Designing a minibinder for a pyridoxamine 5'-phosphate oxidase N-terminal domain-containing protein from Actinomycetes

Target sequence: MTTLDRLSAEKYILLTTFRKDGRAVPTPVWSVRDGEALAVWTRADSGKVKRIRRNGDVTVAPCDVRGRPHGAEVPAHATIYGNGDTGRVRDLLKHKYRLLGRLSLLGSRLRRGEGGTVGIRLTLAEGQG

Starting binder: QYEFLGLFSPRDTRIARRIARVARRLKRRGMSPEEIVRYLLRRYNKYHVFIAVLRMYELKESERLVKVFVRAQ

A model of the two together, with the target as the first chain:
Amino acid sequence: MTTLDRLSAEKYILLTTFRKDGRAVPTPVWSVRDGEALAVWTRADSGKVKRIRRNGDVTVAPCDVRGRPHGAEVPAHATIYGNGDTGRVRDLLKHKYRLLGRLSLLGSRLRRGEGGTVGIRLTLAEGQG
Amino acid sequence: QYEFLGLFSPRDTRIARRIARVARRLKRRGMSPEEIVRYLLRRYNKYHVFIAVLRMYELKESERLVKVFVRAQ
């Protein structure tokens, strides 16, 4: 079982991005497997997106909804998906998390593919031997 | 600038946090999670109540409680 397999099975991962001064900013997020990477769907105007655009070196760890980790941090490189891939990632997340699909039924602003969201691709640092 | 799960705006998150404070008071008074959600849905926007539920409960419990949202009038 690979690290990607283990993290893909988690309900939440703790995505840690870094400020310009190096200070860590951990955020619990939902994630989904996207081929050989993890993907996250988030607001385009979020602080994590700004931090990733400046510095894509991040860490991920399994965590609970409050961000309390229950496993080791794994280094990763974060890149921002284009619009088409963002929509695809959103749809993958709706499949993994039934609650997100129900949010769409409640008339959520998030379901409309609003131009205010982006996908983040997380390529895990390999444990190549 | 707090953004819950990276999906919900800081404004909506702040509103949901206030709703969660109300919910915690109701819990201390002995109300069940289902009773709390029904009470909140009568007073607050469904979207903000949904966010509050996600913050308050484990994902499995949140999934169970969403049934109350579907049945709400």

All structures and binding effects here are computed predictions, not experimental measurements.

1. The binder's loop residue Glu3 rests against target Ser46, near the like charge of Asp45. True or false: mutating Glu3 to Leu weakens binding relative to the incumbent, the best design so far. Prediction: True, it becomes far weaker, and the starting design stays. The variant cannot be placed reliably on the target. A branched, oily side chain may suit this polar patch poorly.

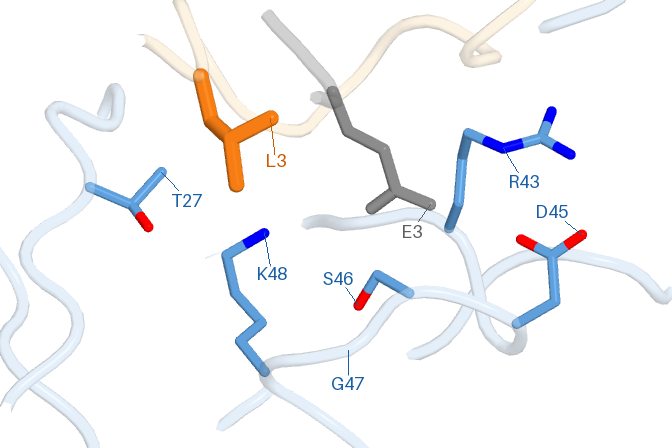
Glu3 to Leu, overlaid on the earlier pose near target Asp45 and Ser46, with the old side chain gray, the new one orange and target residues blue. The close-ups each come from a single predicted structure, whose polar contacts are dashed; the discussion ignores those that don't recur across predictions.

2. Phe8, in the same binder loop, touches target Leu103 and Leu110. True or false: Phe8 to Met would favor binding. Prediction: False; it would disfavor binding. The variant's pose is uncertain, but the broad ring plausibly covers these helical leucines better than a slim, flexible chain.

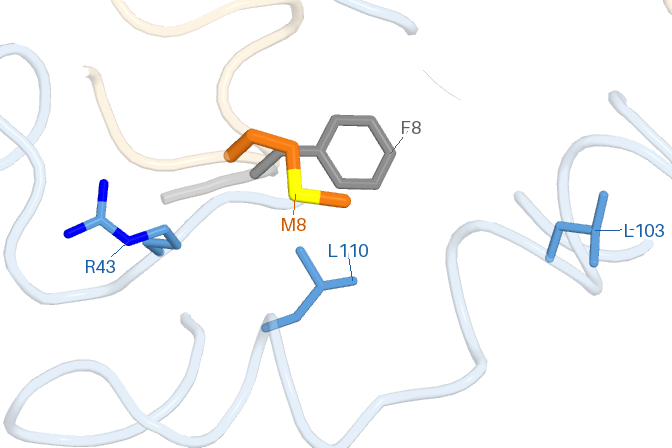
Phe8 to Met, with target Arg43, Leu103 and Leu110.

3. Lys46, in the binder's third helix, leans on target Leu106. Would the Lys46 to Trp variant be preferred over the incumbent? Prediction: Yes, it binds far better and becomes the incumbent. Trp46 reaches both Leu105 and Leu106 of the target, although binder Leu54 loses touch with target Leu99. The large ring probably shields this greasy helix surface better than lysine can.

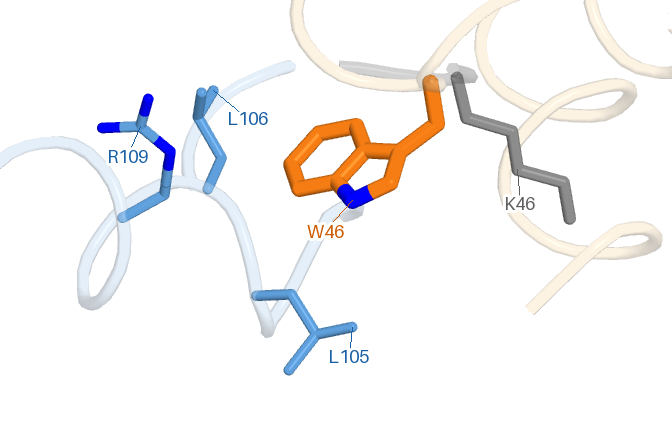
Lys46 to Trp, with target Leu105, Leu106 and Arg109.

4. The binder's loop residue Leu7 lies against target Trp30, Trp41 and Thr42. Does Leu7 to Met enhance affinity? Prediction: Yes, and the mutation is carried forward. Met7 keeps both tryptophans and trades Thr42 for target Ser104, while binder Leu59 gains contact with target Trp30. An unbranched chain with a polarizable sulfur may settle more easily against the aromatic rings.

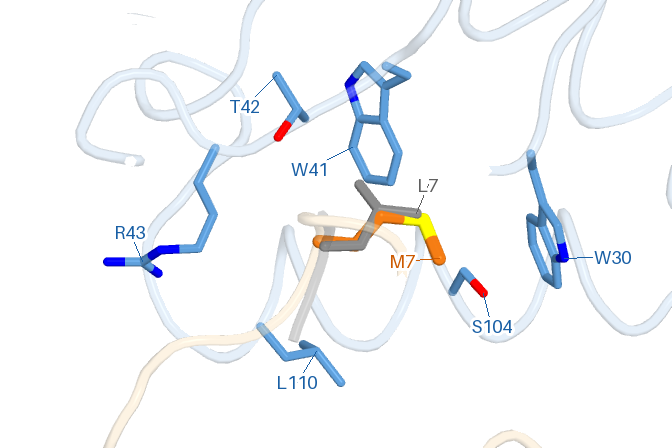
Leu7 to Met, with target Trp30, Trp41, Thr42 and Ser104.

5. In the binder's third helix, Tyr47 touches target Gly107 and Arg111, and Arg55 grazes target Val65. In its fourth, Leu59 nestles among target Lys11, Tyr12, Trp30, Tyr97 and Leu100. True or false: combining Tyr47 to His, Arg55 to Glu and Leu59 to Ile weakens binding. Prediction: True, it becomes far weaker. No dependable pose emerges. Reshaping the closely surrounded Leu59 or shrinking Tyr47 could be costly, but the mutations cannot be judged separately.

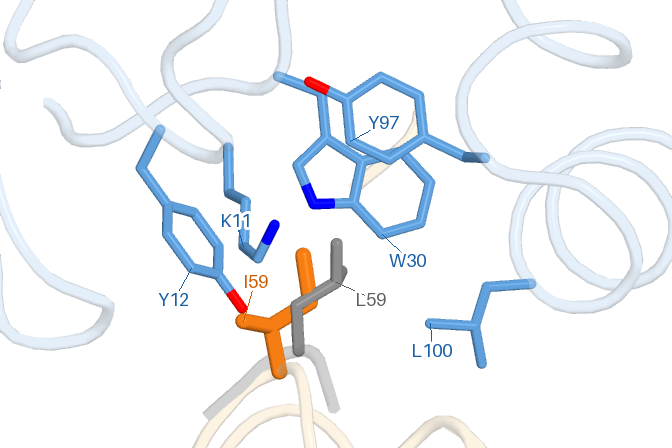
Leu59 to Ile, overlaid on the earlier pose with target Lys11, Tyr12, Trp30, Tyr97 and Leu100.

6. The binder's loop residue Ser9 only brushes target Arg43. True or false: Ser9 to Pro would favor binding. Prediction: False; it would strongly disfavor binding. Pro9 meets target Glu114 instead. Proline restricts the backbone and removes its amide hydrogen, which may distort the neighboring stretch of loop that grips the target.

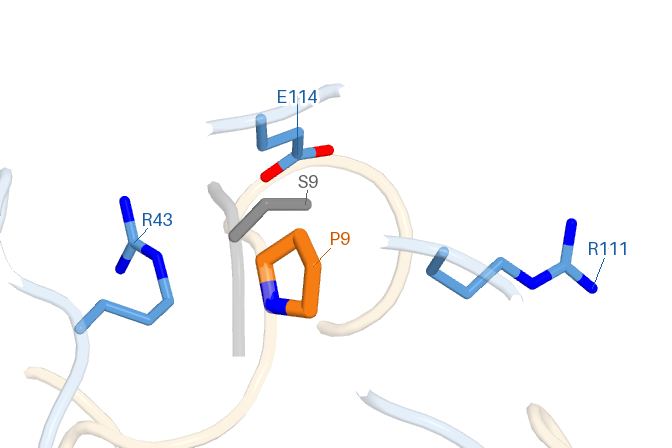
Ser9 to Pro, with target Arg43, Arg111 and Glu114.

7. Binder Glu3 now forms a salt bridge with target Lys48, and Phe50, in the third helix, sits on target Leu100, Leu103 and Ser104. Would a variant with Glu3 to Gln and Phe50 to Leu be preferred? Prediction: No, the incumbent binds far better. Gln3 gives up the bridge, hydrogen-bonds to target Asp45 and touches Ser46. Leu50 no longer reaches target Leu100, and binder Trp46 loses target Leu106. Thinner hydrophobic packing is a plausible cause, though neither mutation is isolated.

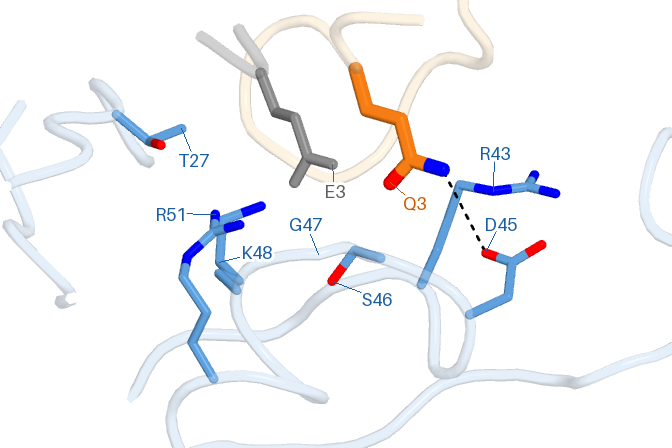
Glu3 to Gln, with target Asp45, Ser46 and Lys48.

8. In the binder's fourth helix, Ser62 touches target Leu100, and Val66 touches target Leu99, Leu100 and Leu103. Does pairing Ser62 to Ala with Val66 to Ala enhance affinity? Prediction: Yes, and both enter the incumbent. Ala62 keeps target Leu100, Ala66 keeps only Leu99, and binder Val70 now reaches Leu99 too. Small, helix-favoring alanines may let this helix seat more comfortably against the leucines, though the credit belongs to the pair.

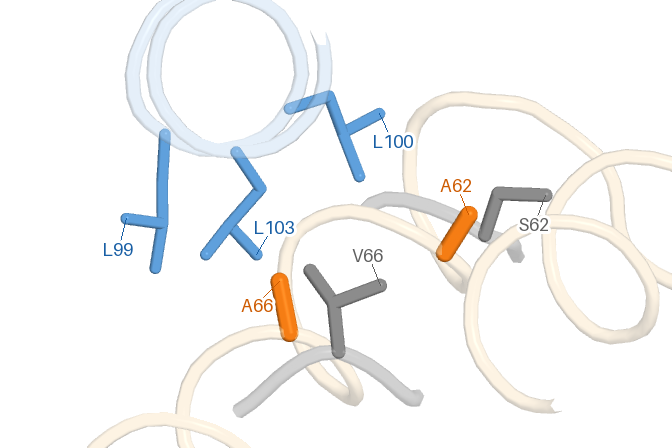
Ser62 to Ala and Val66 to Ala, with target Leu99, Leu100 and Leu103.

9. The binder's loop residue Phe4 covers target Val65, while Ala62 faces target Leu100. True or false: Phe4 to Ala together with Ala62 to Tyr weakens binding. Prediction: True, it becomes far weaker. The model finds no trustworthy arrangement for the complex. Stripping a ring from the loop, crowding one into a tight helix contact, or both could be responsible.

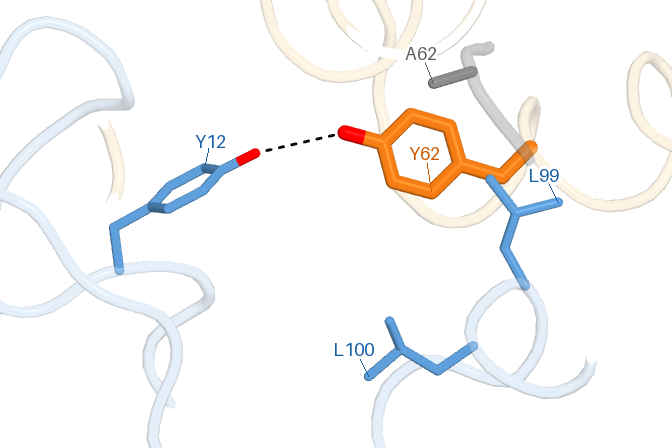
Ala62 to Tyr, with target Tyr12, Leu99 and Leu100.

10. Binder Ser9 now rests against target Arg43. True or false: Ser9 to Lys would favor binding. Prediction: False; it would disfavor binding. Lys9 only skims target Arg43 and Arg112, and the loop's contacts shift, with binder Glu3 leaving target Ser46. A long, positive side chain is probably unwelcome between arginines.

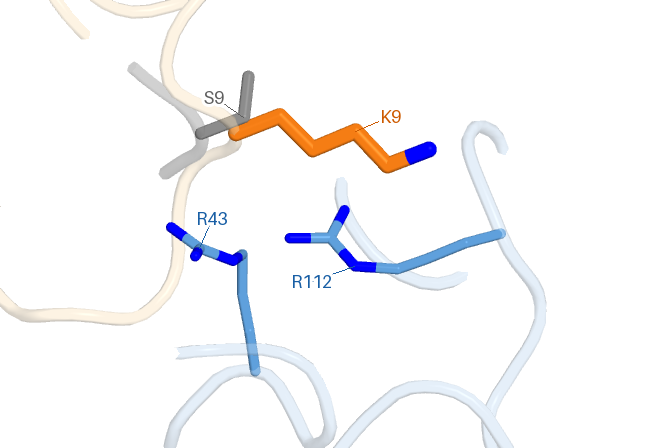
Ser9 to Lys, with target Arg43 and Arg112.

11. Binder Leu59 contacts target Lys11, Tyr12 and Tyr97, and Ala62 contacts target Leu100. Would a variant with Leu59 to Glu and Ala62 to Ser be preferred? Prediction: No, the incumbent binds far better. Glu59 forms a salt bridge with target Lys11 but abandons both tyrosines, and binder Leu54 loses target Trp30. Ser62 still touches target Leu100. Since earlier incumbents carried Ser62, the likelier culprit is the charge placed in an aromatic pocket.

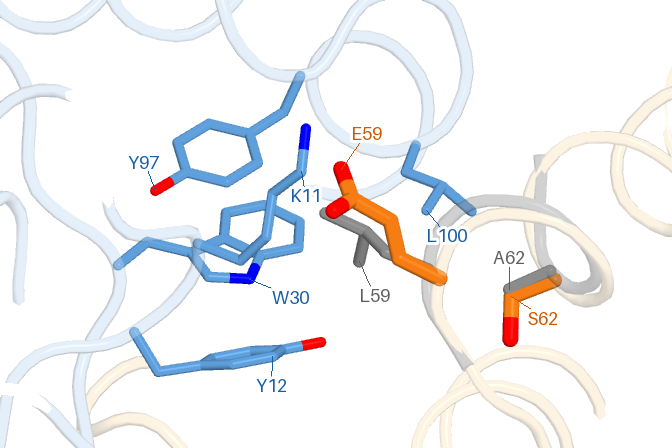
Leu59 to Glu and Ala62 to Ser, with target Lys11, Tyr12, Tyr97 and Leu100.

12. Lys60, in the binder's fourth helix, has no lasting contact with the target. Does Lys60 to Glu enhance affinity? Prediction: No, it is comparable, and the incumbent stays. Glu60 does form a salt bridge with target Lys11. An ion pair at the edge of an interface may earn little because water already satisfies both charges.

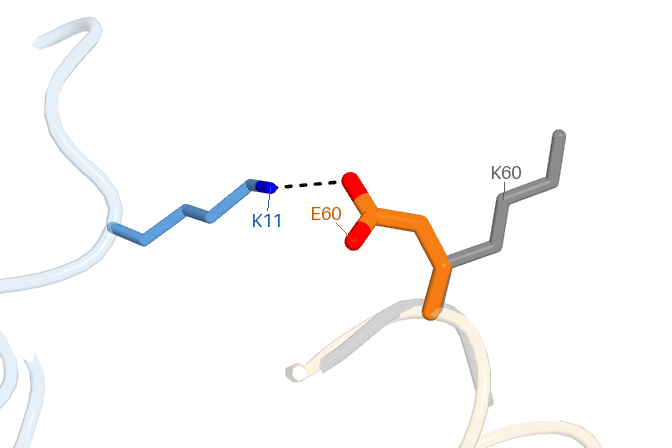
Lys60 to Glu, with target Lys11.

13. Binder Met7 lies on target Trp30 and Trp41, and Ala66 on target Leu99. True or false: reverting Met7 to Leu and Ala66 to Val weakens binding. Prediction: True, it becomes far weaker. Leu7 keeps both tryptophans and Val66 regains target Leu100 and Leu103, so extra contacts do not guarantee a better fit. Binder Arg11 also approaches the like charge of target Arg111. The result agrees with the advantage of methionine in round 4, while the share due to Val66 is unresolved.

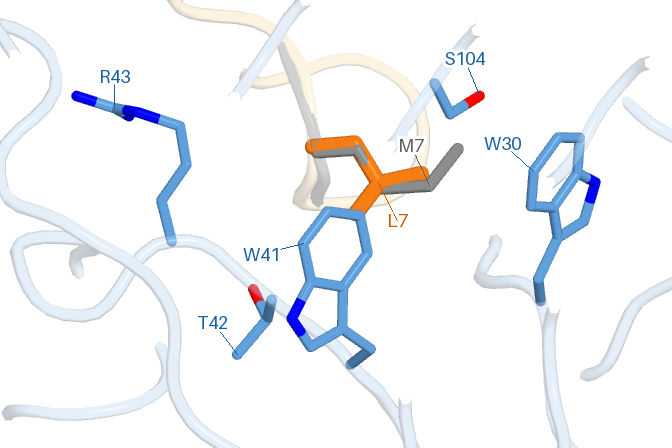
Met7 to Leu, with target Trp30 and Trp41.

14. The binder's loop residue Leu5 fits against target Tyr12, Val29 and Trp30. True or false: Leu5 to Phe would favor binding. Prediction: False; it would disfavor binding. Phe5 keeps those partners and adds target Pro28, including a hydrogen bond between backbones. The contacts do not explain the loss, though the ring may be too bulky here.

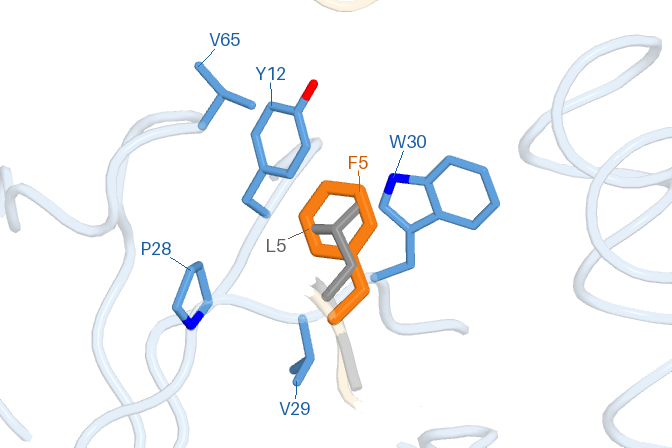
Leu5 to Phe, with target Tyr12, Pro28, Val29 and Trp30.

15. Binder Arg55 grazes target Arg66, Lys60 has no stable partner, and Phe69, in the fourth helix, just reaches target Leu103. Would a variant with Arg55 to Met, Lys60 to Glu and Phe69 to Ile be preferred? Prediction: Yes, it binds better and becomes the incumbent. Met55 brushes target Val65, while Glu60 and Ile69 hold no steady contact. Binder Lys67 gains target Leu99, and Val70 gains target Leu103. Less positive charge near target Arg66, or a resettled helix, may help. Lys60 to Glu alone made little difference, but no single mutation can be credited.

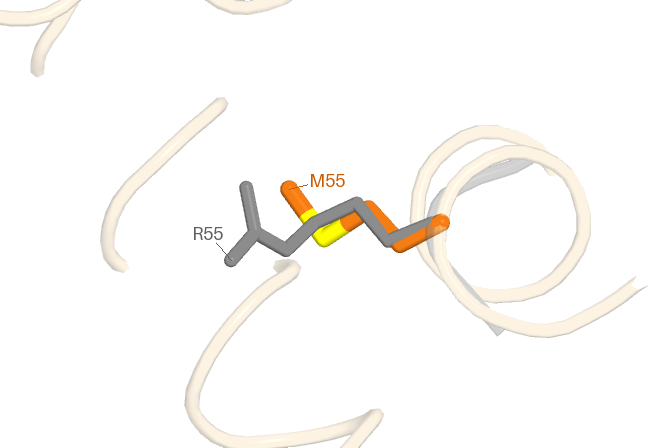
Arg55 to Met, with no target residue close enough to draw.

16. Binder Ala62 still sits against target Leu100. Does Ala62 to Glu enhance affinity? Prediction: No, it is greatly diminished. Glu62 finds no consistent partner, binder Leu59 loses target Tyr12, and the salt bridge from binder Asp12 to target Arg111 disappears. A larger, charged side chain probably cannot be buried against the leucine and displaces the binder.

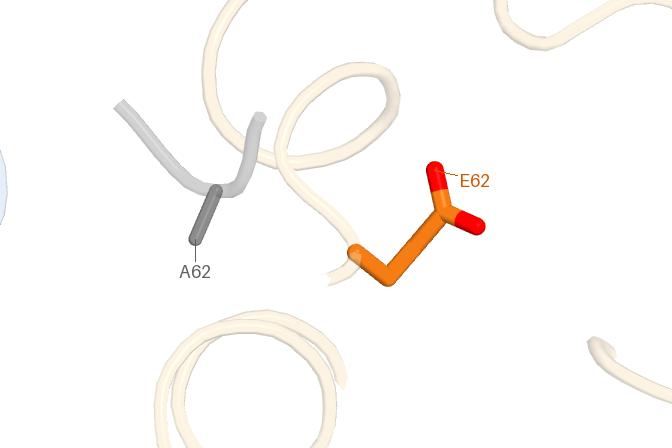
Ala62 to Glu, with the old binder overlaid on the new pose and no target residue close enough to draw.

17. Binder Met7 touches target Trp30 and Trp41, and Tyr47 touches target Gly107 and Arg111. True or false: Met7 to Phe with Tyr47 to Gln weakens binding. Prediction: True, it becomes far weaker. Phe7 adds target Leu93, but Gln47 keeps only Gly107. Binder Asp12 loses its bridge to target Arg111, and binder Glu63 lets go of target Leu99. A rigid ring may wedge the loop out of place, or the arginine may need the tyrosine beside it; this round cannot separate the two.

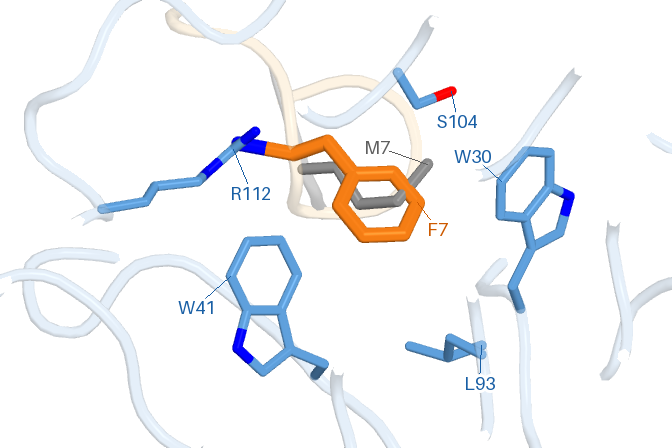
Met7 to Phe, with target Trp30, Trp41 and Leu93.

18. Binder Glu3 now forms salt bridges with target Arg43 and Lys48, touches Ser46 and lies near the like charge of Asp45. True or false: Glu3 to Met would favor binding. Prediction: False; binding would be about the same, and the incumbent stays. Met3 lies along target Arg43, Asp45 and Ser46. New packing and relief from repulsion may offset the lost bridges. Charge therefore seems dispensable here, and leucine's setback in round 1 may reflect its shape or the earlier binder.

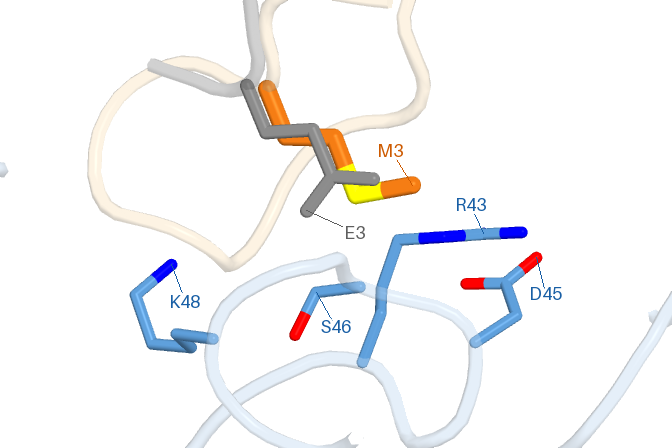
Glu3 to Met, with target Arg43, Asp45, Ser46 and Lys48.

The best design overall comes from round 15 and carries Leu7 to Met, Lys46 to Trp, Arg55 to Met, Lys60 to Glu, Ser62 to Ala, Val66 to Ala and Phe69 to Ile. It is predicted to bind far better than the starting design, with a confidently modelled interface.

Final binder: QYEFLGMFSPRDTRIARRIARVARRLKRRGMSPEEIVRYLLRRYNWYHVFIAVLMMYELEEAERLAKVIVRAQ

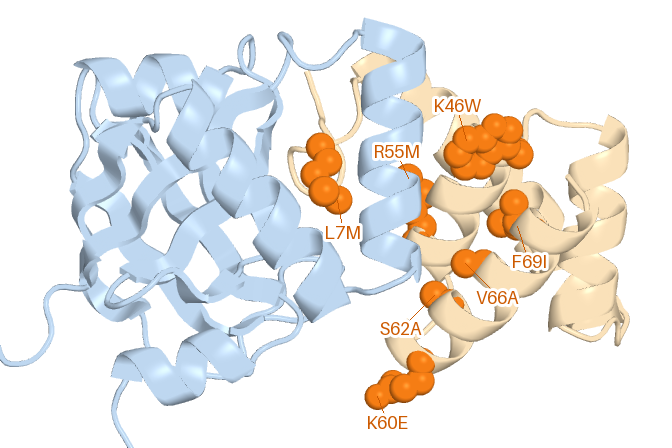
The whole final complex, with the target pale blue, the binder pale orange and side chains that differ from the start as orange spheres.

What does this target want from a binder? The predictions favor a closely fitted loop beside two helices that cover hydrophobic surface. In the binder's loop, Gly6 makes backbone hydrogen bonds to target Thr42 and Arg43, and Phe4 covers target Val65. Around it, the favored side chains are leucine at 5, flexible methionine at 7 against target Trp30 and Trp41, an aromatic ring at 8 and small serine at 9. Position 3 accepts glutamate or methionine.

On the binder's helices, the clearest predicted gain is tryptophan at 46, against the target's leucine-rich helix. Tyr47, Phe50 and Leu59 also seem worth keeping, the last set among target Tyr12, Tyr97 and Leu100, although each was changed only alongside other mutations. Binder positions 62 and 66, facing target Leu100 and Leu99, appear to prefer small residues, with alanine favored as a pair.

The predictions argue against proline or lysine at binder position 9, a ring at 5, bulk or charge at 62, and trading hydrophobic packing for a salt bridge at 59. Here an added contact seems to help only when the rest of the binder stays well seated.